# Substitutions in a minibinder against a putative nucleotidyltransferase

The starting design was a helical minibinder of 85 residues that could not be placed reliably on its target, a putative nucleotidyltransferase from the Terrabacteria group. Nothing here was measured experimentally; both structures and binding effects are computational predictions.

Target sequence: MLTLDNLLQQRDKILTVAQRHGAYNVRVFGSVVRGEASDRSDVDLLVDYDRSHRSSWFPMGLIEDLEALLGVQVDVVTEKSLKSRLRDRILQEAQPL

Starting binder sequence: MTAKEKIERLQKALEELFEEVKKEPDIFKKAEAARILQATIKKANVEAQKIQDENDAEQEFDVYARPIVEIFRELARMVREAEEQ

The two are predicted to dock like this:
């Protein structure tokens, strides 16, 4: 079952993968944090990144590595990539790993 | 043209190329076009990152809007489909 608690059990691995791609401040939002996730739900992650150290295939390389780690579909967004009308809602619900 | 406008035009061009790949009926020709478009997306990302880095204070958009990520995933499916026959 895809839950926030199950993601937190993998926190260190997730953060290690993120760091390899230059990502940090990893937060979860969407159906997982709202307790609405099903077996078919994506894991939605909001990250910050360090431009000096981000991978050249960012964020798709990060997404691919996280999907391999977690066995579910993962989406990764940054604050700058969020549409303005969605940004406030996502920032309010997002919870740190 | 602003950095934002350059990036948006690049994303739209990639979306239009994806529509052309979808129209190819031959599974092997489609996979070859998909491989080419995947390589094109990766090259476009490098250029878009340069544009964004040069204009950081003025740019609020990440190069990888969700539609481009979804396109890349679908292209990968097309390639795998041809390889599995």
């Amino acid at each position: 079952m895809l839950t926030l608690d199950n993601l937190l059990q993998q926190r260190d691995k997730i953060l290690t993968v993120a760091q390899r791609h230059g990502a940090y401040n990893v937060r979860v939002f969407g159906s997982v944090v709202r307790g609405e996730a099903s077996d078919r739900s994506d894991v939605d992650l909001l990250v910050d990144y360090d431009r000096s150290h981000r991978s050249s295939w960012f964020p798709m390389g990060l997404i691919e590595d996280l999907e391999a780690l977690l066995g579910v579909q993962v989406d990764v967004v940054t604050e700058k990539s969020l549409k303005s009308r969605l940004r406030d809602r996502i920032l309010q619900e997002a919870q740190p790993l | 043209m602003t950095a934002k406008e350059k990036i948006e035009r690049l994303q739209k061009a990639l979306e239009e190329l994806f529509e052309e790949v979808k129209k190819e009926p031959d599974i092997f020709k489609k996979a070859e076009a998909a491989r080419i478009l995947q390589a094109t997306i990766k090259k476009a990302n490098v250029e878009a990152q340069k544009i964004q880095d040069e204009n950081d204070a003025e740019q609020e958009f990440d190069v990888y809007a969700r539609p481009i990520v979804e396109i890349f995933r679908e292209l990968a499916r097309m390639v795998r489909e041809a390889e599995e026959q």

Each mutant was made from the running best, the highest-ranked binder at that point.

## R to E at position 73

This charge reversal in the binder's third helix was predicted to impair binding. Neither the start nor the mutant had a dependable placement, so no contact could explain the result.

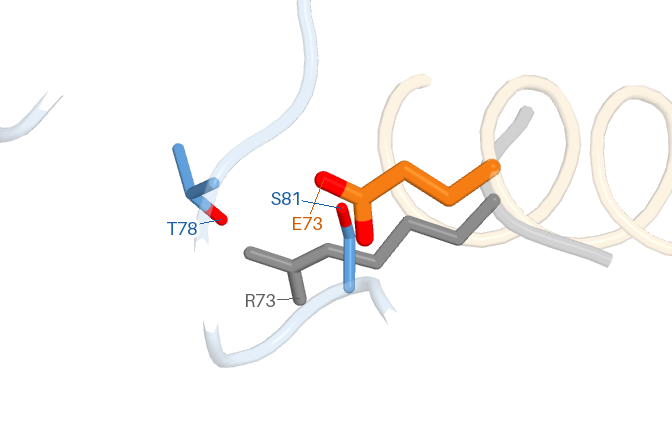
R to E at position 73 is shown near target T78 and S81, with the earlier binder overlaid on the mutant's pose, the old side chain gray, the new one orange and target residues blue. Here and below, any dashes link polar atoms that lie close in one sampled model; the text counts only contacts that most of the models share.

## D to F at position 62

Phenylalanine at this third-helix site was expected to reduce affinity. A small acid became a large aromatic group, but its surroundings were uncertain both before and after.

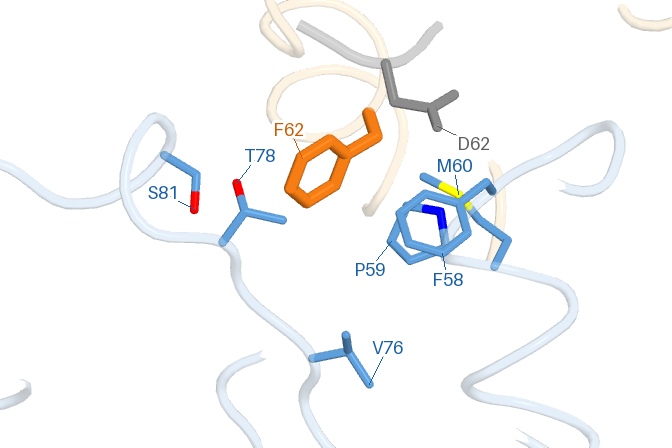
D to F at position 62 is overlaid on the mutant's pose near target F58, P59, M60, V76, T78 and S81.

## D to P at position 56

Proline in this binder loop was predicted to be tolerated, ranking about level with the start. Although proline restricts backbone motion, the binding arrangement stayed unresolved, and the start remained the running best.

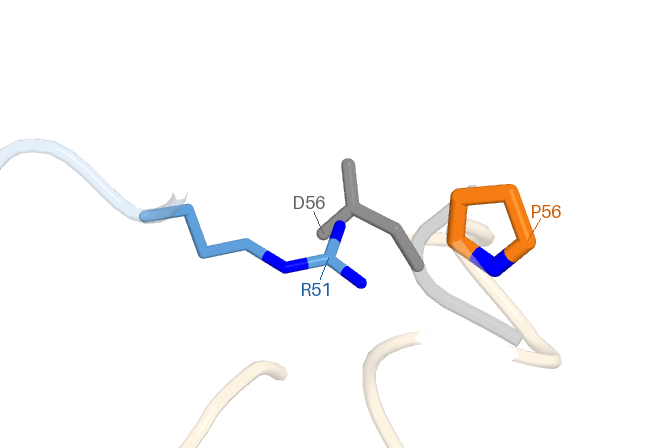
D to P at position 56 is overlaid on the mutant's pose beside target R51.

## F to I at position 72

The mutant with isoleucine at this third-helix position ranked lower. It exchanged an aromatic ring for a smaller, branched side chain, with no trustworthy contacts to account for the cost.

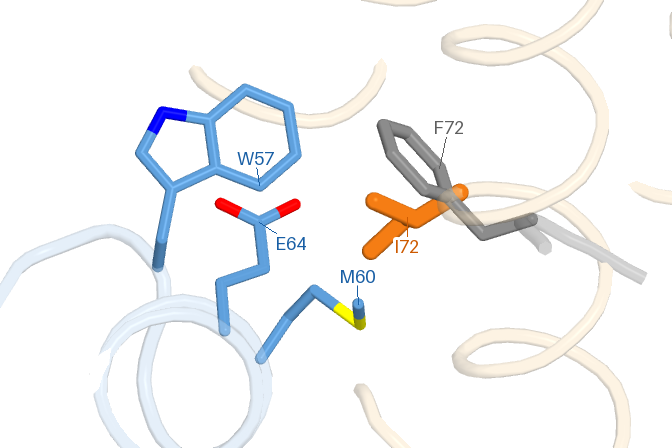
F to I at position 72 appears with target W57, M60 and E64.

## I to M at position 41

Methionine at this site in the second helix was expected to enhance affinity greatly. The binder now took up a well-defined position, with its M41 grazing target W57. A flexible, unbranched chain may fit beside the tryptophan more easily than isoleucine, although so light a contact hardly explains the whole gain. This mutant became the running best, and M41 was carried forward.

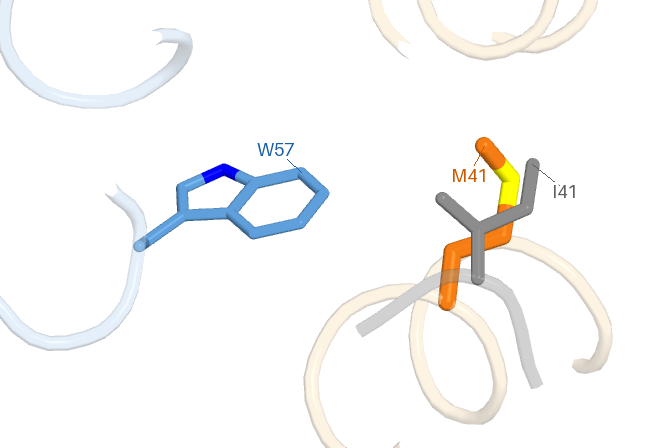
I to M at position 41 is shown beside target W57.

## F to M at position 72

This substitution was predicted to be very damaging. Binder F72 had rested against target W57 and M60; methionine kept both contacts and also reached target E64. Elsewhere, binder Q49 lost a backbone hydrogen bond to target R54, and binder Q52 lost its hydrogen bond to target Y49 and its packing against target R51. Those distant losses may have contributed, since the local contacts offered no clear explanation.

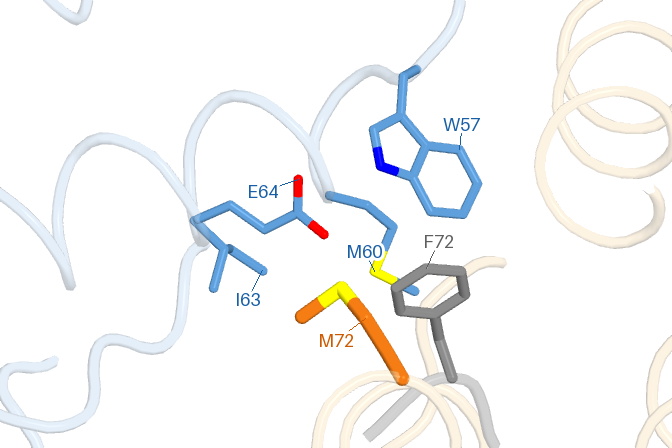
F to M at position 72 is drawn among target W57, M60, I63 and E64.

## F to L at position 61

With leucine at this third-helix site, the mutant ranked far lower. The phenylalanine had only brushed target Y49 and F58, and the leucine brushed target K80 as the binder shifted. Binder Y64 met target P59, and binder R66 gained salt bridges to target D42 and D75, but binder Q49 and Q52 suffered the same losses as in the preceding mutant. The ring may have helped orient the binder despite its light contacts.

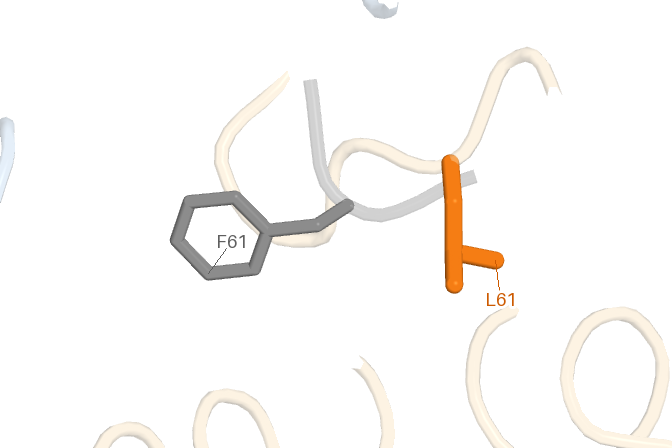
F to L at position 61 is overlaid on the mutant's pose, with no target residue near enough to draw.

## Q to L at position 49 and A to R at position 65

The double mutant was expected to be a much weaker binder. In the second helix, L49 still lay against target R54 and S56 but lost the glutamine's hydrogen bonds, including those to the backbone of target S55 and S56. In the third helix, R65 gave up alanine's contact with target P59 and found no steady partner as the binder moved. Losing the amide plausibly mattered, although the two effects could not be separated.

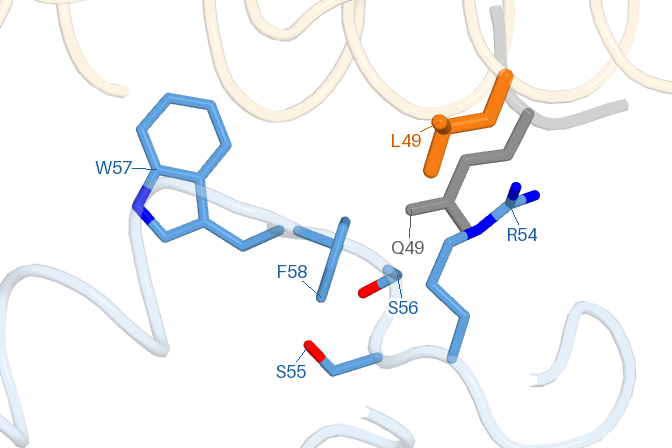
Q to L at position 49 is shown along target R54, S55, S56, W57 and F58.

## D to W at position 53 and V to N at position 63

Together these substitutions were predicted to impair binding severely. Binder D53, in the second helix, had formed salt bridges with target R51 and R54, while V63 in the third only skimmed target K80 and S81. The mutant had no reliable placement. Removing an acid from between two arginines seems the likelier cause, though neither substitution was tested alone.

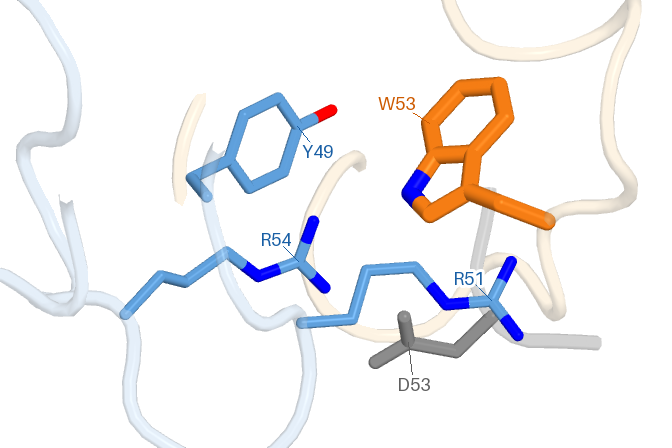
D to W at position 53 is overlaid on the earlier pose near target Y49, R51 and R54.

## Q to L at position 52 and F to Y at position 72

This pair ranked far lower than the running best. Binder Q52, in the second helix, had hydrogen-bonded to target Y49, R51 and R54, whereas leucine merely grazed R51. Binder Y72 kept the ring's packing and added a hydrogen bond to target E64. Binder E58 gained a salt bridge to target R54 as binder D53 lost its own. The new contacts apparently could not make up for the disrupted polar network.

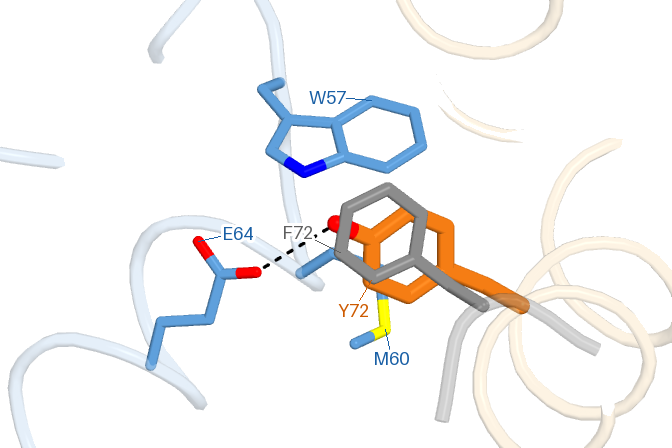
F to Y at position 72 appears beside target W57, M60 and E64.

## F to L at position 72

Leucine here was expected to reduce affinity sharply. Where the phenylalanine had packed against target W57 and M60, the mutant could no longer be positioned with confidence. Hydrophobicity alone seemed insufficient, so shape or reach may also have mattered.

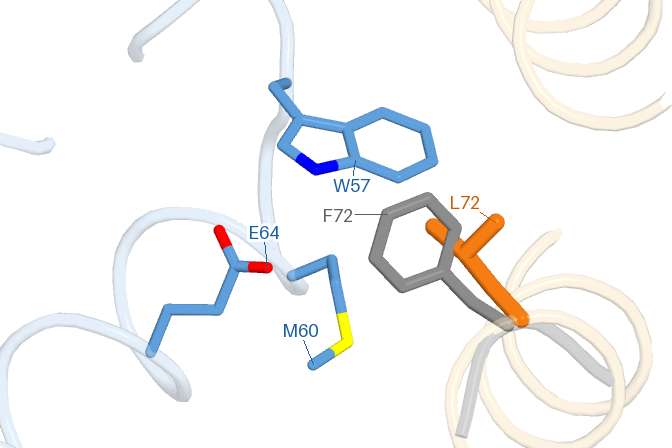
F to L at position 72 is overlaid on the earlier pose with target W57, M60 and E64.

## R to E at position 66 and E to A at position 70

These third-helix substitutions were predicted to be highly damaging. Binder R66 had lain against target S81, and binder E70 had sat close to the like charge of target D75. The mutant's placement became uncertain. Alanine should have relieved that repulsion, but the new acid at position 66 may have introduced another.

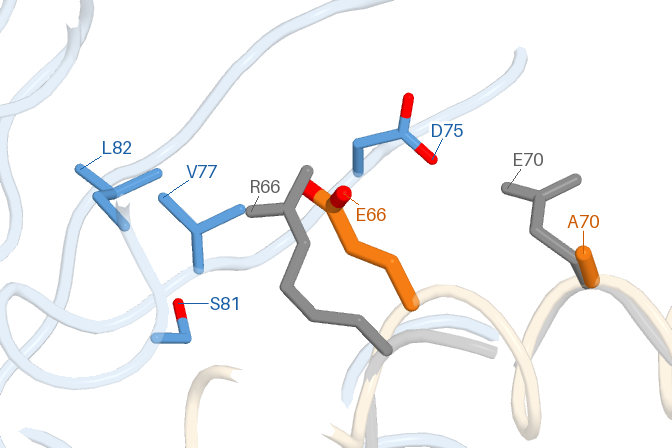
R to E at position 66 and E to A at position 70 are overlaid on the earlier pose near target D75, V77, S81 and L82.

## F to A at position 72 and R to P at position 73

A much weaker binder was expected from this pair. Binder R73 had formed salt bridges with target E67 and D75, packed against target Q73 and hydrogen-bonded to the backbone of target V74. Without it and the neighboring ring, no dependable arrangement remained. Proline may also have distorted the helix.

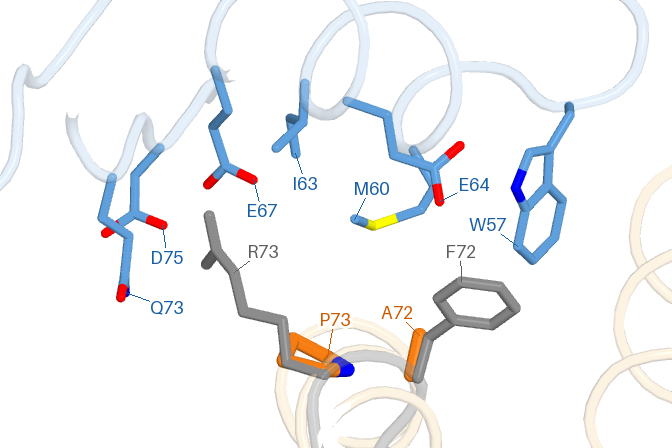
F to A at position 72 and R to P at position 73 are overlaid on the earlier pose with target residues including W57, M60, E67 and D75.

## D to R at position 56

Reversing this loop charge was predicted to impair binding greatly. Binder D56 had formed a salt bridge with target R51, and the mutant lacked a well-defined position. Repulsion between the two arginines is a reasonable explanation.

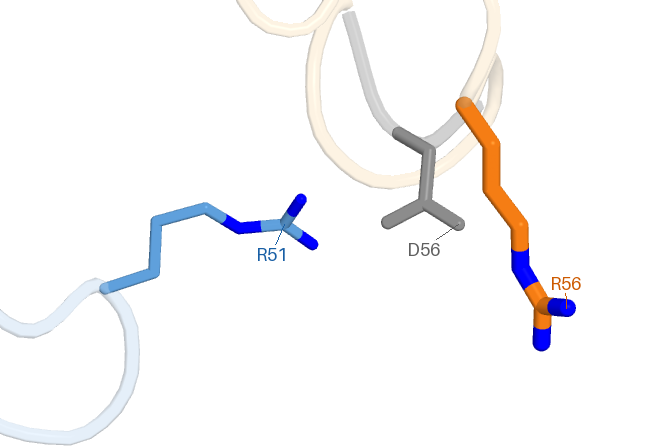
D to R at position 56 is shown beside target R51.

## Q to L at position 49 and F to Y at position 72

This combination ranked far lower. Binder Y72 again hydrogen-bonded to target E64, while binder L49 again lost the hydrogen bonds to target R54, S55 and S56. The binder shifted, and its Q52 and E58 stopped packing against target R51. Both substitutions had appeared in other damaging pairs, so their separate costs remained unknown.

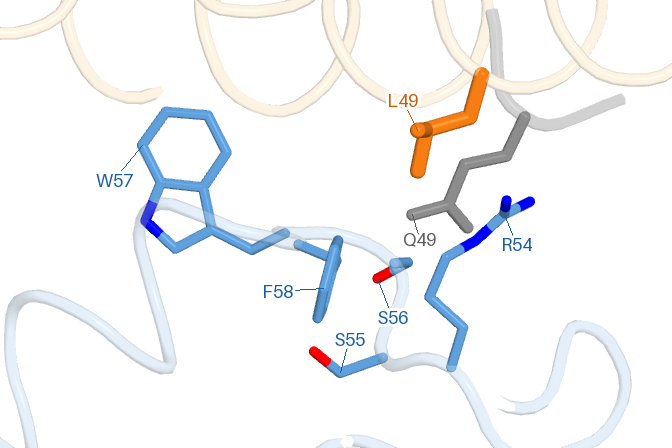
Q to L at position 49 is drawn with target R54, S55, S56, W57 and F58.

## A to L at position 65

Leucine at this site was expected to reduce affinity. It kept alanine's contact with target P59 and added target F58. Binder F61 and V69 also gained packing, while binder R73 lost its packing against target Q73. These contacts did not clearly explain the decline.

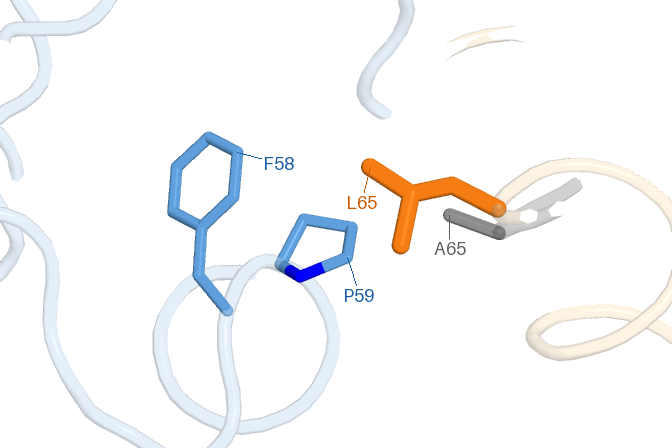
A to L at position 65 appears next to target F58 and P59.

## Q to N at position 52 and F to E at position 72

The two substitutions were predicted to be severely damaging, and the mutant could not be placed reliably. The shorter asparagine may have failed to reach target Y49 and R54. Glutamate, meanwhile, would bring a charge against hydrophobic target W57 and M60, close to acidic target E64.

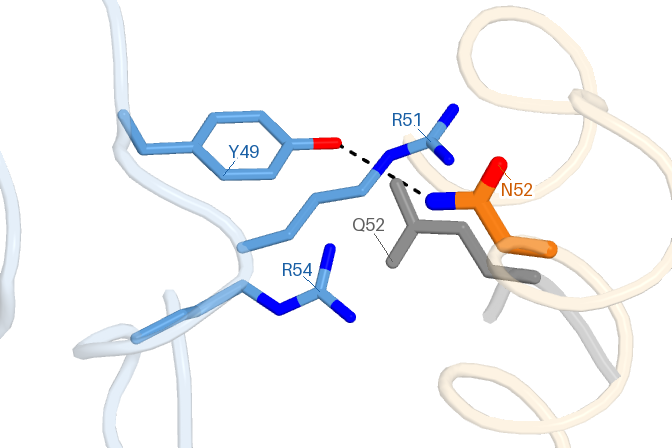
Q to N at position 52 is shown with target Y49, R51 and R54.

## A to R at position 65 and F to M at position 72

This pair was predicted to improve binding greatly, and the mutant became the running best. Where alanine had touched target P59, binder R65 formed a salt bridge with target D75 and a hydrogen bond to the backbone of target V76. Binder M72 kept the packing against target W57 and M60 and added target E64. Elsewhere, binder N45 met target M60, binder Q49 bonded to the backbone of target F58, and binder D53 packed against target R51.

Binder Q49 and Q52 lost the same contacts as with M72 alone, but the new anchor at R65 may have compensated. Since M72 alone and R65 paired with L49 had both ranked far lower, the gain could be credited only to the combination.

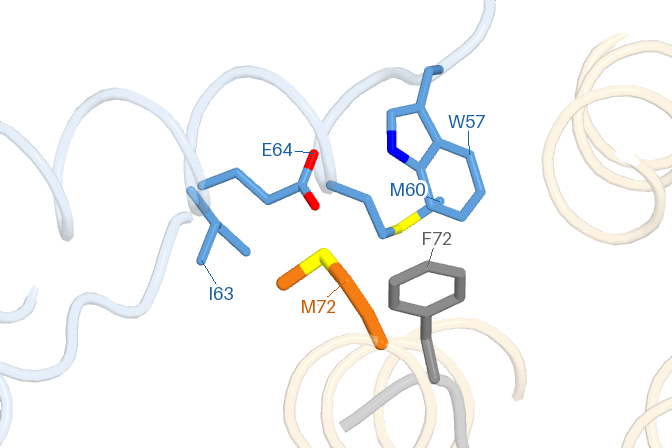
F to M at position 72 is shown among target W57, M60, I63 and E64.

## The final design

The best design overall carried I to M at position 41, A to R at position 65 and F to M at position 72. It ranked far higher than the start and had a confidently predicted interface.

Final binder sequence: MTAKEKIERLQKALEELFEEVKKEPDIFKKAEAARILQATMKKANVEAQKIQDENDAEQEFDVYRRPIVEIMRELARMVREAEEQ

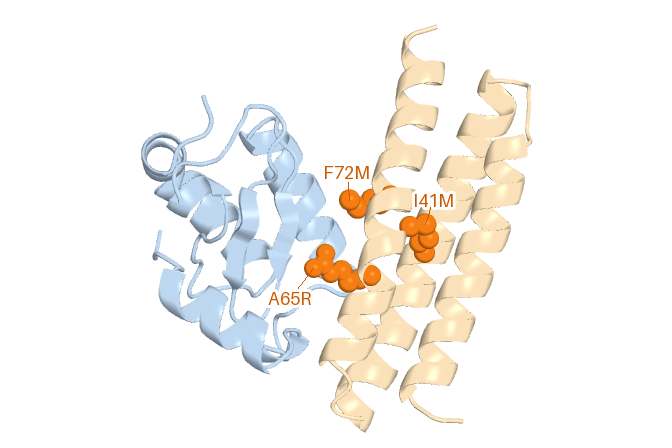
The whole complex is shown with the target pale blue, the binder pale orange and the substituted side chains M41, R65 and M72 as orange spheres.

## What the target wants from a binder

The predictions favored a largely hydrophobic center supplied by the second and third helices. Binder M41, K42, N45, I68, V69 and M72 covered target W57 and M60, while binder F61 lay against target P59. Methionine was preferred to isoleucine at position 41. Position 72 favored phenylalanine, except when methionine came together with R65.

Around this center, the predictions favored complementary polar groups. The amides of binder N45, Q49 and Q59 hydrogen-bonded to the backbone of target loops. Acidic binder D53 paired with target R51 and R54, and binder D56 with target K80. Arginines served the target's acidic patch, with binder R65 and R66 meeting target D75 and binder R73 meeting target E67.

The predictions disfavored charge reversal at binder positions 56 and 73, and leucine at positions 61, 65 and 72. Replacing binder Q49, Q52, D53 or R66 also appeared risky, though that evidence came only from double mutants. Added bulk or extra contacts alone did not ensure a higher rank, and a substitution was best judged in the company of the residues around it.